User: An arginine with acidic neighbours marks a mostly helical site on my target, a ModE family transcriptional regulator from Pseudomonadota. What does this site want from a 92-residue minibinder?

Target: MRVTVGDVIAIGPGKIALLEALDATGSITAAAKSLDMSYRRAWLLIDETNKALKEPAVATAAGGAKGGGSALTDSGRALVALYRQIEDSALAACKTDIKRLLKLLAS

Starting binder: DAENDIIRQLRKSSKKILKTVLKQFPTPEAQAKLSNSQLHSIINAMIRLTKYSEDPKAQKLYKLLKKESKKKKPDPAIVFTILKKVLKVFAN

Computed backbone of the complex, before any changes:
């Protein structure tokens, strides 16, 4: 699922996965490494995500309660939770139709 | 090998995150220092990997993960024991 604002993909699987990786590992460097992307690419995705939101999803040392480094804010955790809940709801509601669709695809 | 793209993306990203976590926190001492938020995030990554799997081993692990996810203070030792098993099930 992708959510766009104008021509920009504001929210999508790549950005959500990066936020999840940051939440689990505690650092942008480790999060980027886990997803086989450069630190610069990860930083650009985080910056795009923050700019697309009313409240930033990721805070740096200036915004973090624990000092240096980067962490998800409460808004960032809520975004990830909501995005995954929407996916879970869609998978549950469409389980049979998804199976029918997959049977039409070449194997 | 037709597969739902949502499930495929969840498996791919969750597996990568979990491998990095295991390498990043290899000892009980390092694991014990993880915050409750980090532990819940690791549990949630494992749930994303196991929830929609038809593999009976994955479904057993999913049930254990749901129980651990309800705890306010997940046990790092239990979490990482399950993590090693999850990665073994999804090694391929």
């Amino acid at each position: 699922m992708r959510v766009t604002v104008g021509d920009v993909i504001a929210i999508g699987p790549g950005k959500i996965a990066l936020l999840e990786a940051l939440d689990a590992t505690g650092s942008i460097t480790a999060a980027a490494k886990s997803l086989d992307m450069s630190y610069r690419r990860a930083w650009l995705l985080i910056d795009e995500t923050n700019k697309a939101l009313k409240e930033p999803a990721v805070a740096t040392a200036a915004g973090g309660a624990k000092g240096g480094g980067s962490a998800l804010t409460d808004s960032g955790r809520a975004l990830v939770a909501l995005y995954r809940q929407i996916e879970d709801s869609a998978l549950a509601a469409c389980k049979t139709d998804i199976k029918r669709l997959l049977k039409l695809l070449a194997s | 090998d037709a597969e739902n793209d949502i499930i495929r993306q969840l498996r791919k990203s969750s597996k990568k995150i979990l491998k990095t976590v295991l390498k990043q926190f290899p000892t009980p001492e390092a694991q014990a220092k993880l915050s409750n938020s980090q532990l819940h995030s690791i549990i949630n990554a494992m749930i994303r990997l196991t929830k929609y799997s038809e593999d009976p081993k994955a479904q057993k692990l999913y049930k254990l993960l749901k129980k651990e996810s309800k705890k306010k203070k997940p046990d790092p030792a239990i979490v990482f024991t399950i993590l090693k098993k999850v990665l073994k099930v999804f090694a391929n």

Advisor: The structures and outcomes here are all model predictions, not measurements. Each variant is made from the current lead and compared with it, beginning with your starting binder.

User: Binder Gln38, in helix 3, only brushes target Asp23 through Gly26. Is binding lost with p.Gln38Trp?

Advisor: Predicted binding declines sharply, and the variant has no reliable docked position. The bulky indole may not fit where the target's helix turns into a loop.

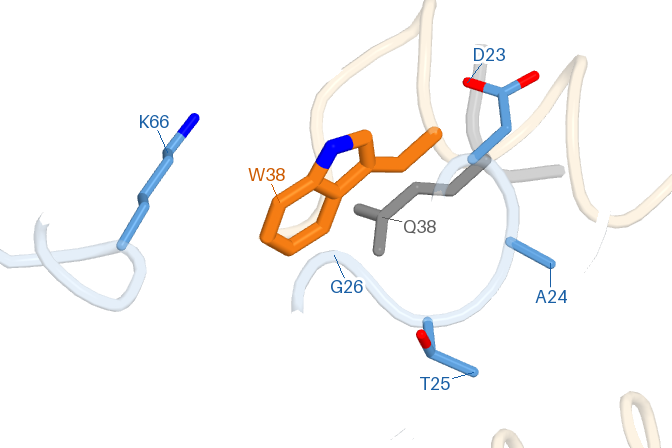
Binder p.Gln38Trp near target Asp23 through Gly26, with the old side chain gray, the new one orange and target residues blue. The close-ups each come from a single predicted structure, whose polar contacts are dashed; some don't hold up in repeat predictions, and the text doesn't count them.

User: Binder Val21, in helix 1, grazes target Ala24 and Thr25. Characterise the binding outcome of p.Val21Trp.

Advisor: Predicted binding is essentially unchanged, so valine stays. The tryptophan rests on target Asp23 and Ala24, and the binder shifts. Its Ser13 and Gln38 gain hydrogen bonds to target Arg84 and Asp23, while its Asn4, Leu10 and Lys16 lose their contacts with target Ile98, Arg84 and Asp36, respectively. Gains and losses plausibly cancel.

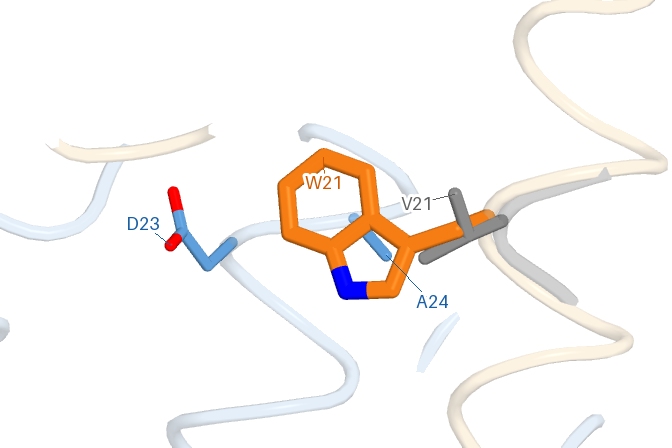
Binder p.Val21Trp near target Asp23 and Ala24, with the old binder overlaid on the new pose.

User: Binder Arg48, in helix 3, forms a salt bridge with target Glu20 and lies against both it and the like-charged Arg84. Does p.Arg48Trp damage the interface?

Advisor: Yes, binding is predicted to suffer. No dependable arrangement of the complex emerges, perhaps because tryptophan adds bulk while removing the charge that pairs with Glu20.

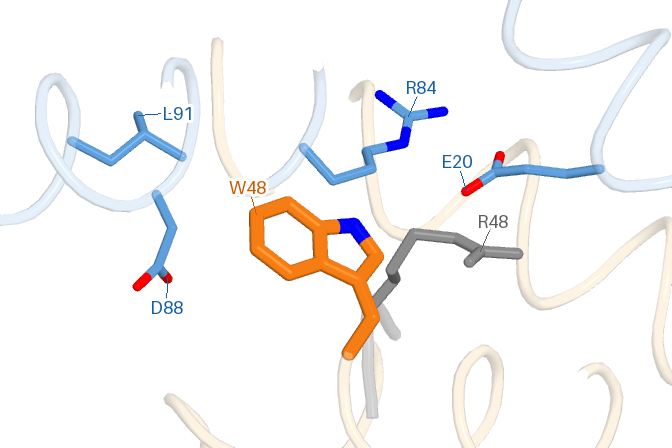
Binder p.Arg48Trp with target Glu20, Arg84, Asp88 and Leu91.

User: Binder Ala2, in the opening loop, sits against target Leu105. Does p.Ala2Ser give the target a stronger partner than the current lead?

Advisor: No, a roughly equivalent one is predicted, and the mutation is not kept. Serine just skims target Leu102, suggesting that alanine's small contact contributes little.

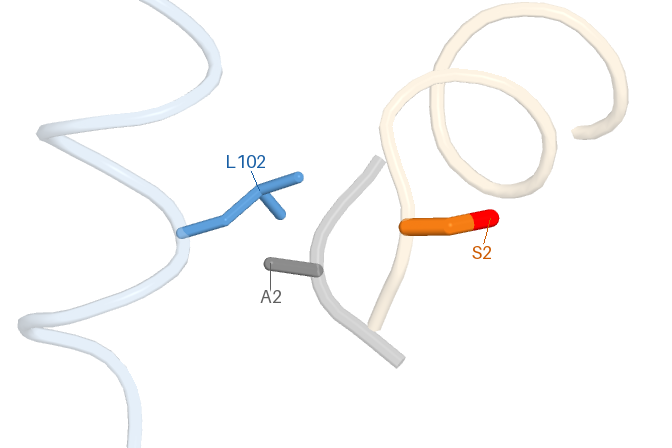
Binder p.Ala2Ser near target Leu102, with the old binder overlaid on the new pose.

User: What happens to binding if p.Ala2Val replaces that same alanine beside target Leu105?

Advisor: Predicted binding stays put, as does the current lead. Valine settles against target Leu102, apparently trading one hydrophobic contact for another of similar worth.

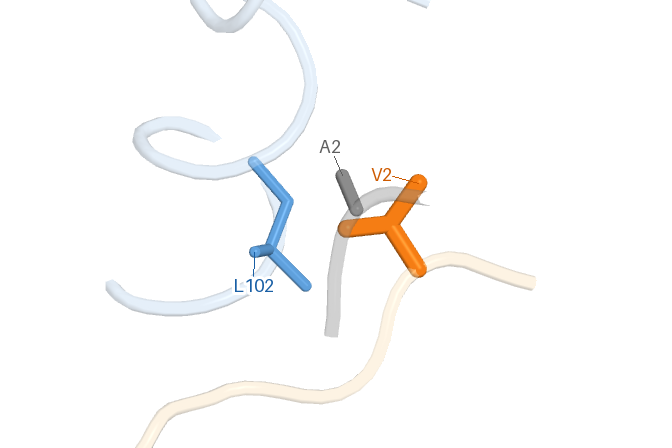
Binder p.Ala2Val near target Leu102, with the old binder overlaid on the new pose.

User: Binder Leu10, in helix 1, leans on target Arg84. Is binding lost with p.Leu10Glu?

Advisor: Predicted binding declines, and the binder cannot be placed with confidence. Glutamate might seem a good partner for arginine, but the target's nearby Glu87 probably repels it.

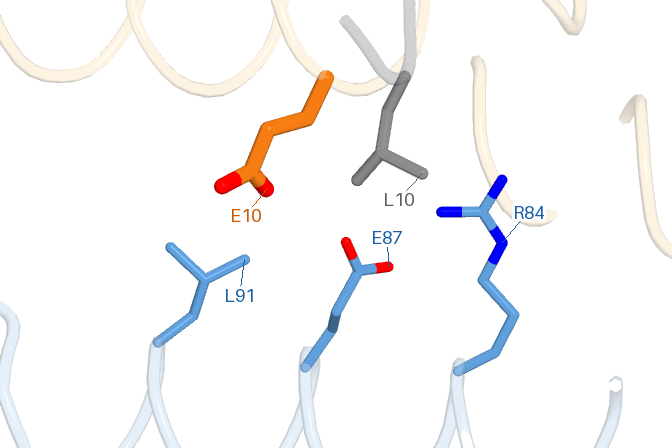
Binder p.Leu10Glu with target Arg84, Glu87 and Leu91.

User: Binder Ile17, in helix 1, nestles against target Glu20 and Ala21. Characterise the outcome of p.Ile17Tyr.

Advisor: Impaired binding is predicted, with no trustworthy pose. A long aromatic side chain is probably too large for this spot where two helices meet.

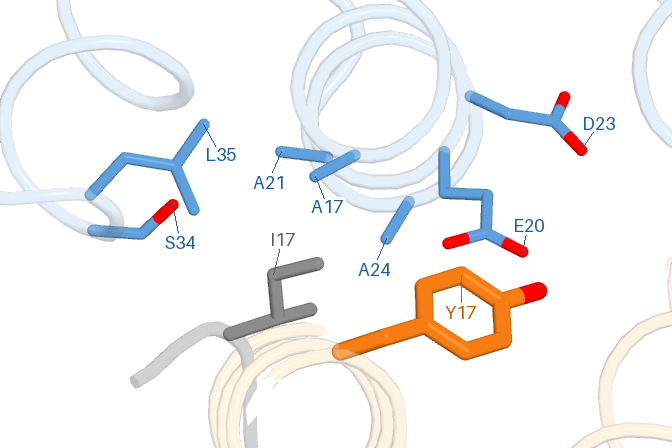
Binder p.Ile17Tyr with target Glu20, Ala21 and their neighbours.

User: Back at binder Leu10, which rests on target Arg84, does p.Leu10Gln damage the interface?

Advisor: No, it is predicted to benefit binding greatly, and this variant becomes the current lead. Glutamine keeps the Arg84 contact and hydrogen-bonds to target Glu87, while binder Gln38 gains a hydrogen bond to the backbone of target Ala24. The neutral amide can donate hydrogen bonds to an acid, which leucine and charged glutamate cannot, and that likely explains the preference.

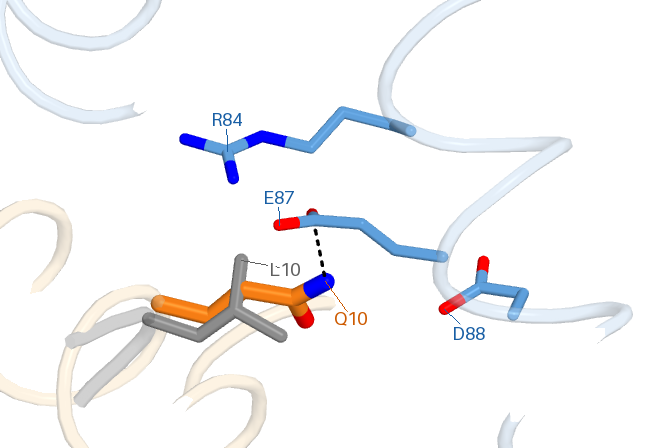
Binder p.Leu10Gln with target Arg84, Glu87 and Asp88.

User: Binder Arg48 still pairs with target Glu20 and touches Arg84. Does p.Arg48Pro make a stronger partner?

Advisor: No, a far weaker one is predicted, with no convincing docked position. Proline removes the salt bridge and, lacking a backbone amide hydrogen, may also distort helix 3.

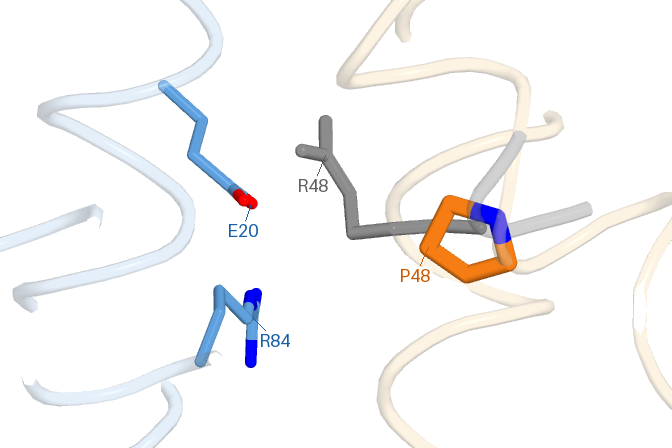
Binder p.Arg48Pro with target Glu20 and Arg84.

User: Binder Glu3, in the opening loop, hardly reaches target Leu102. What happens with p.Glu3Met?

Advisor: Predicted binding decreases steeply. Methionine lies against target Leu91 and Ile98, but binder Ala2 loses its packing against target Leu105, as does binder Gln10 against target Arg84. The new contact may pull the binder away from a better fit.

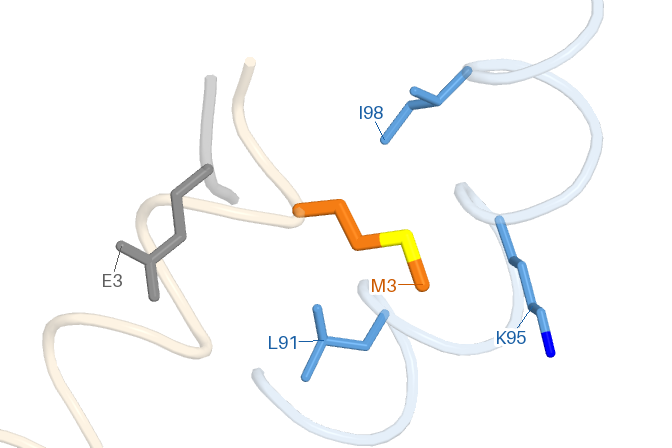
Binder p.Glu3Met near target Leu91, Lys95 and Ile98, with the old binder overlaid on the new pose.

User: Binder Asp1, at the tip of that loop, lightly touches target Ser107. Is binding lost with p.Asp1Ser?

Advisor: No, it is predicted to be preserved, and the current lead stands. Serine makes the same faint contact, so this meeting of chain ends probably matters little.

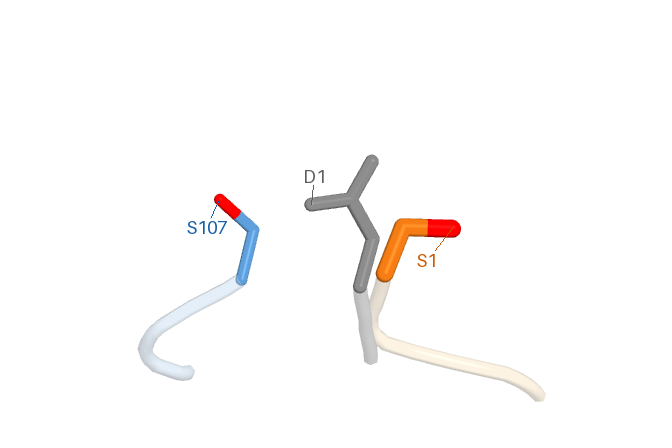
Binder p.Asp1Ser beside target Ser107.

User: Binder Ser37, in helix 3, hydrogen-bonds to target Arg77. Characterise the outcome of p.Ser37Asn.

Advisor: Improved binding is predicted, so Asn37 joins Gln10 in the current lead. Asparagine packs against Arg77 without the hydrogen bond. Its larger side chain may cover the arginine better, though the contacts alone do not explain the gain.

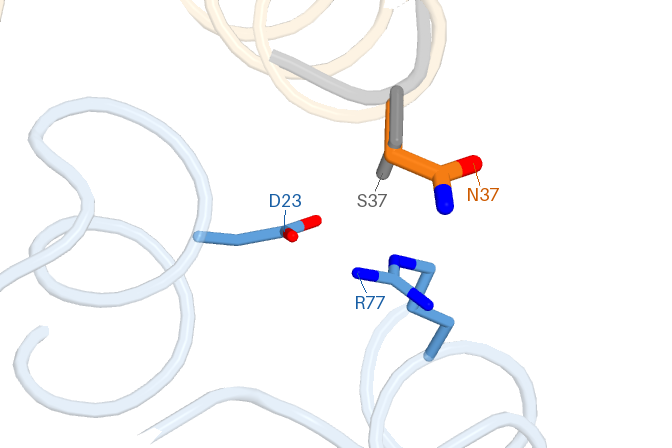
Binder p.Ser37Asn with target Asp23 and Arg77.

User: Binder Asn4, in the opening loop, contacts target Ile98. Does p.Asn4Pro damage the interface?

Advisor: No, binding is expected to benefit, and the mutation is carried into the current lead. Proline touches both target Leu91 and Ile98, and binder Gln10 gains a hydrogen bond to target Asp88. The nonpolar ring likely suits this hydrophobic patch and may steady the approach to helix 1.

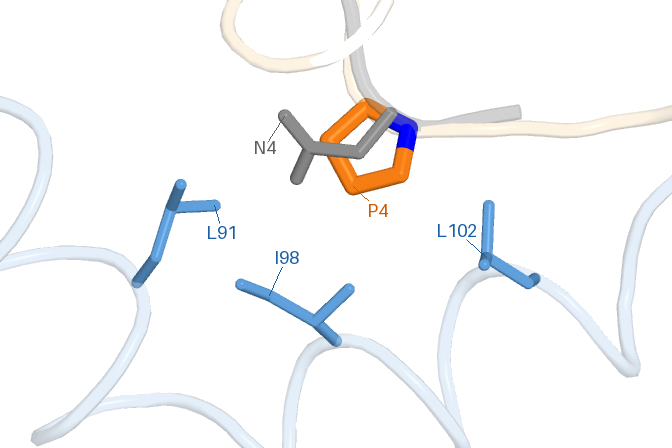
Binder p.Asn4Pro with target Leu91, Ile98 and Leu102.

User: Binder Glu3 still only grazes target Leu102. Does p.Glu3Phe make a stronger partner?

Advisor: No, a weaker one is predicted. Phenylalanine makes no more of Leu102, and binder Gln10 loses its hydrogen bond to target Asp88. Since methionine also fares poorly, this position may prefer a charged or polar residue.

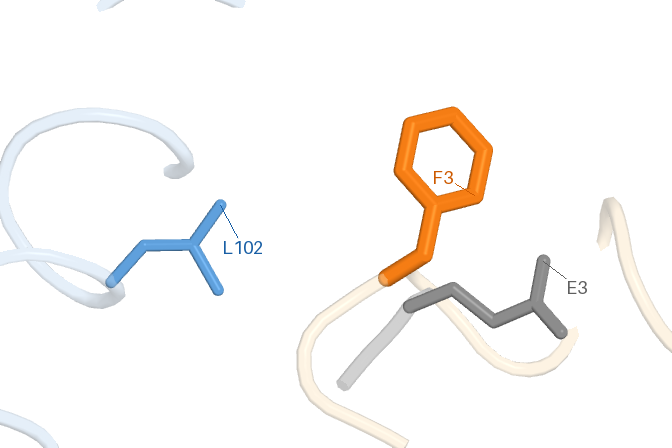
Binder p.Glu3Phe beside target Leu102.

User: What happens if p.Arg48Tyr replaces the binder arginine that contacts target Glu20 and Arg84?

Advisor: Predicted binding decreases sharply. Tyrosine keeps the Arg84 contact but loses Glu20. Binder Gln10 also loses its contacts with target Arg84 and Asp88, although binder Ala2 gains a backbone hydrogen bond with target Ser107. Tryptophan, proline and tyrosine all remove the salt bridge, making that the likely shared cause.

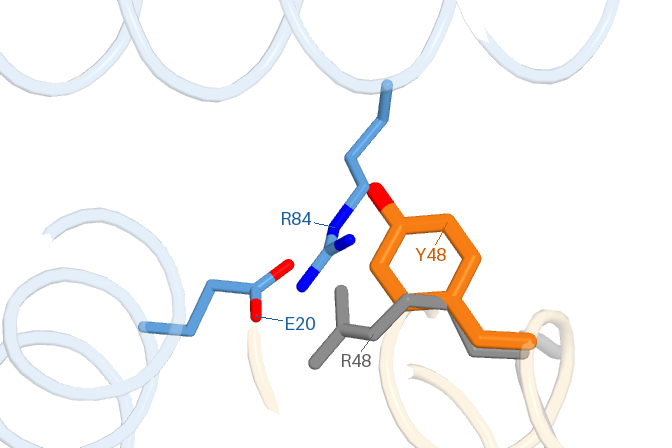
Binder p.Arg48Tyr with target Glu20 and Arg84.

User: Binder Lys16, in helix 1, forms a salt bridge with Asp36 in a target loop. Is binding lost with p.Lys16Ala?

Advisor: No, predicted binding is about the same, and lysine stays. Alanine gives up the bridge and merely brushes target Ser34. That charge pair may be exposed to water, where it would be worth little.

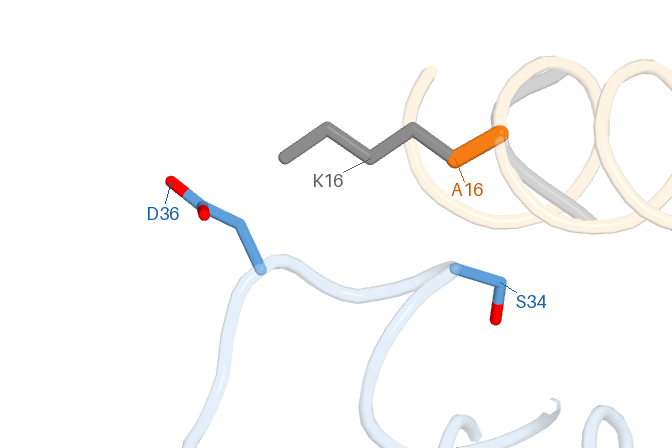
Binder p.Lys16Ala with target Ser34 and Asp36.

User: Binder Lys51, in helix 3, forms a salt bridge with target Asp88. Characterise the outcome of p.Lys51Asp.

Advisor: Severely impaired binding is predicted. Aspartate puts a negative charge beside Asp88. Binder Pro4 and Ile6 lose their packing against target Leu91, as does binder Gln10 against target Arg84, suggesting that the repulsion loosens neighbouring contacts too.

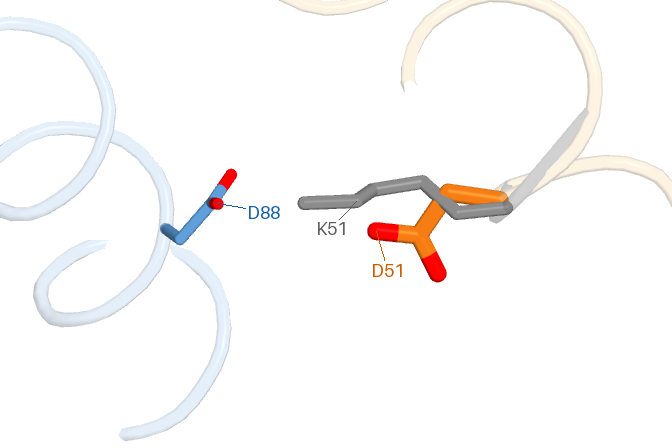
Binder p.Lys51Asp beside target Asp88.

User: Which variant ranks highest overall?

Advisor: It is p.Asn4Pro + p.Leu10Gln + p.Ser37Asn, which has a confidently modelled interface and is predicted to bind far better than the starting binder.

Its sequence: DAEPDIIRQQRKSSKKILKTVLKQFPTPEAQAKLSNNQLHSIINAMIRLTKYSEDPKAQKLYKLLKKESKKKKPDPAIVFTILKKVLKVFAN

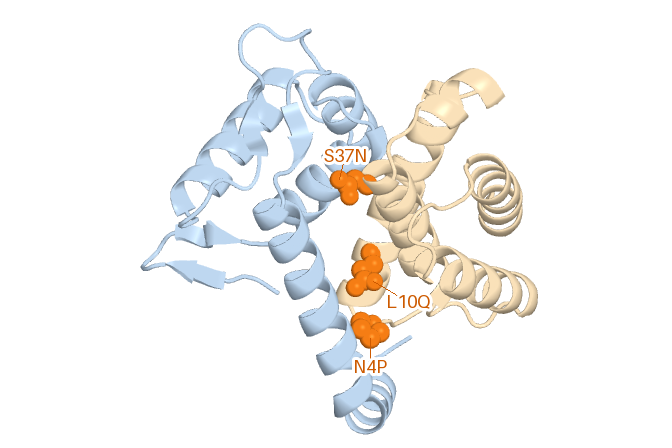
The whole final complex, with the target pale blue, the binder pale orange and the side chains that differ from the start as orange spheres.

User: So what does this target want from a binder?

Advisor: At the charged centre, the predictions favor positive side chains at binder positions 48 and 51, facing target Glu20 and Asp88. At binder position 10 they favor a neutral glutamine, which lies along target Arg84 and hydrogen-bonds to Glu87 and Asp88.

On the target's hydrophobic Leu91 and Ile98 they favor binder Pro4, with binder Ile6 and Ile7 also covering Leu91. Elsewhere they prefer binder Asn37 against target Arg77 and the aliphatic binder Ile17 against target Glu20 and Ala21. Binder Gln24, Gln38 and Ser41 supply hydrogen bonds to the target backbone around Ala24 and Thr25, though of these only position 38 is varied. Binder positions 1, 2, 16 and 21 tolerate the mutations tried.

In the binder, the predictions argue against acids at positions 10 and 51, large aromatics at 17 and 38, hydrophobic replacements for Glu3, and trading Arg48 for an uncharged residue.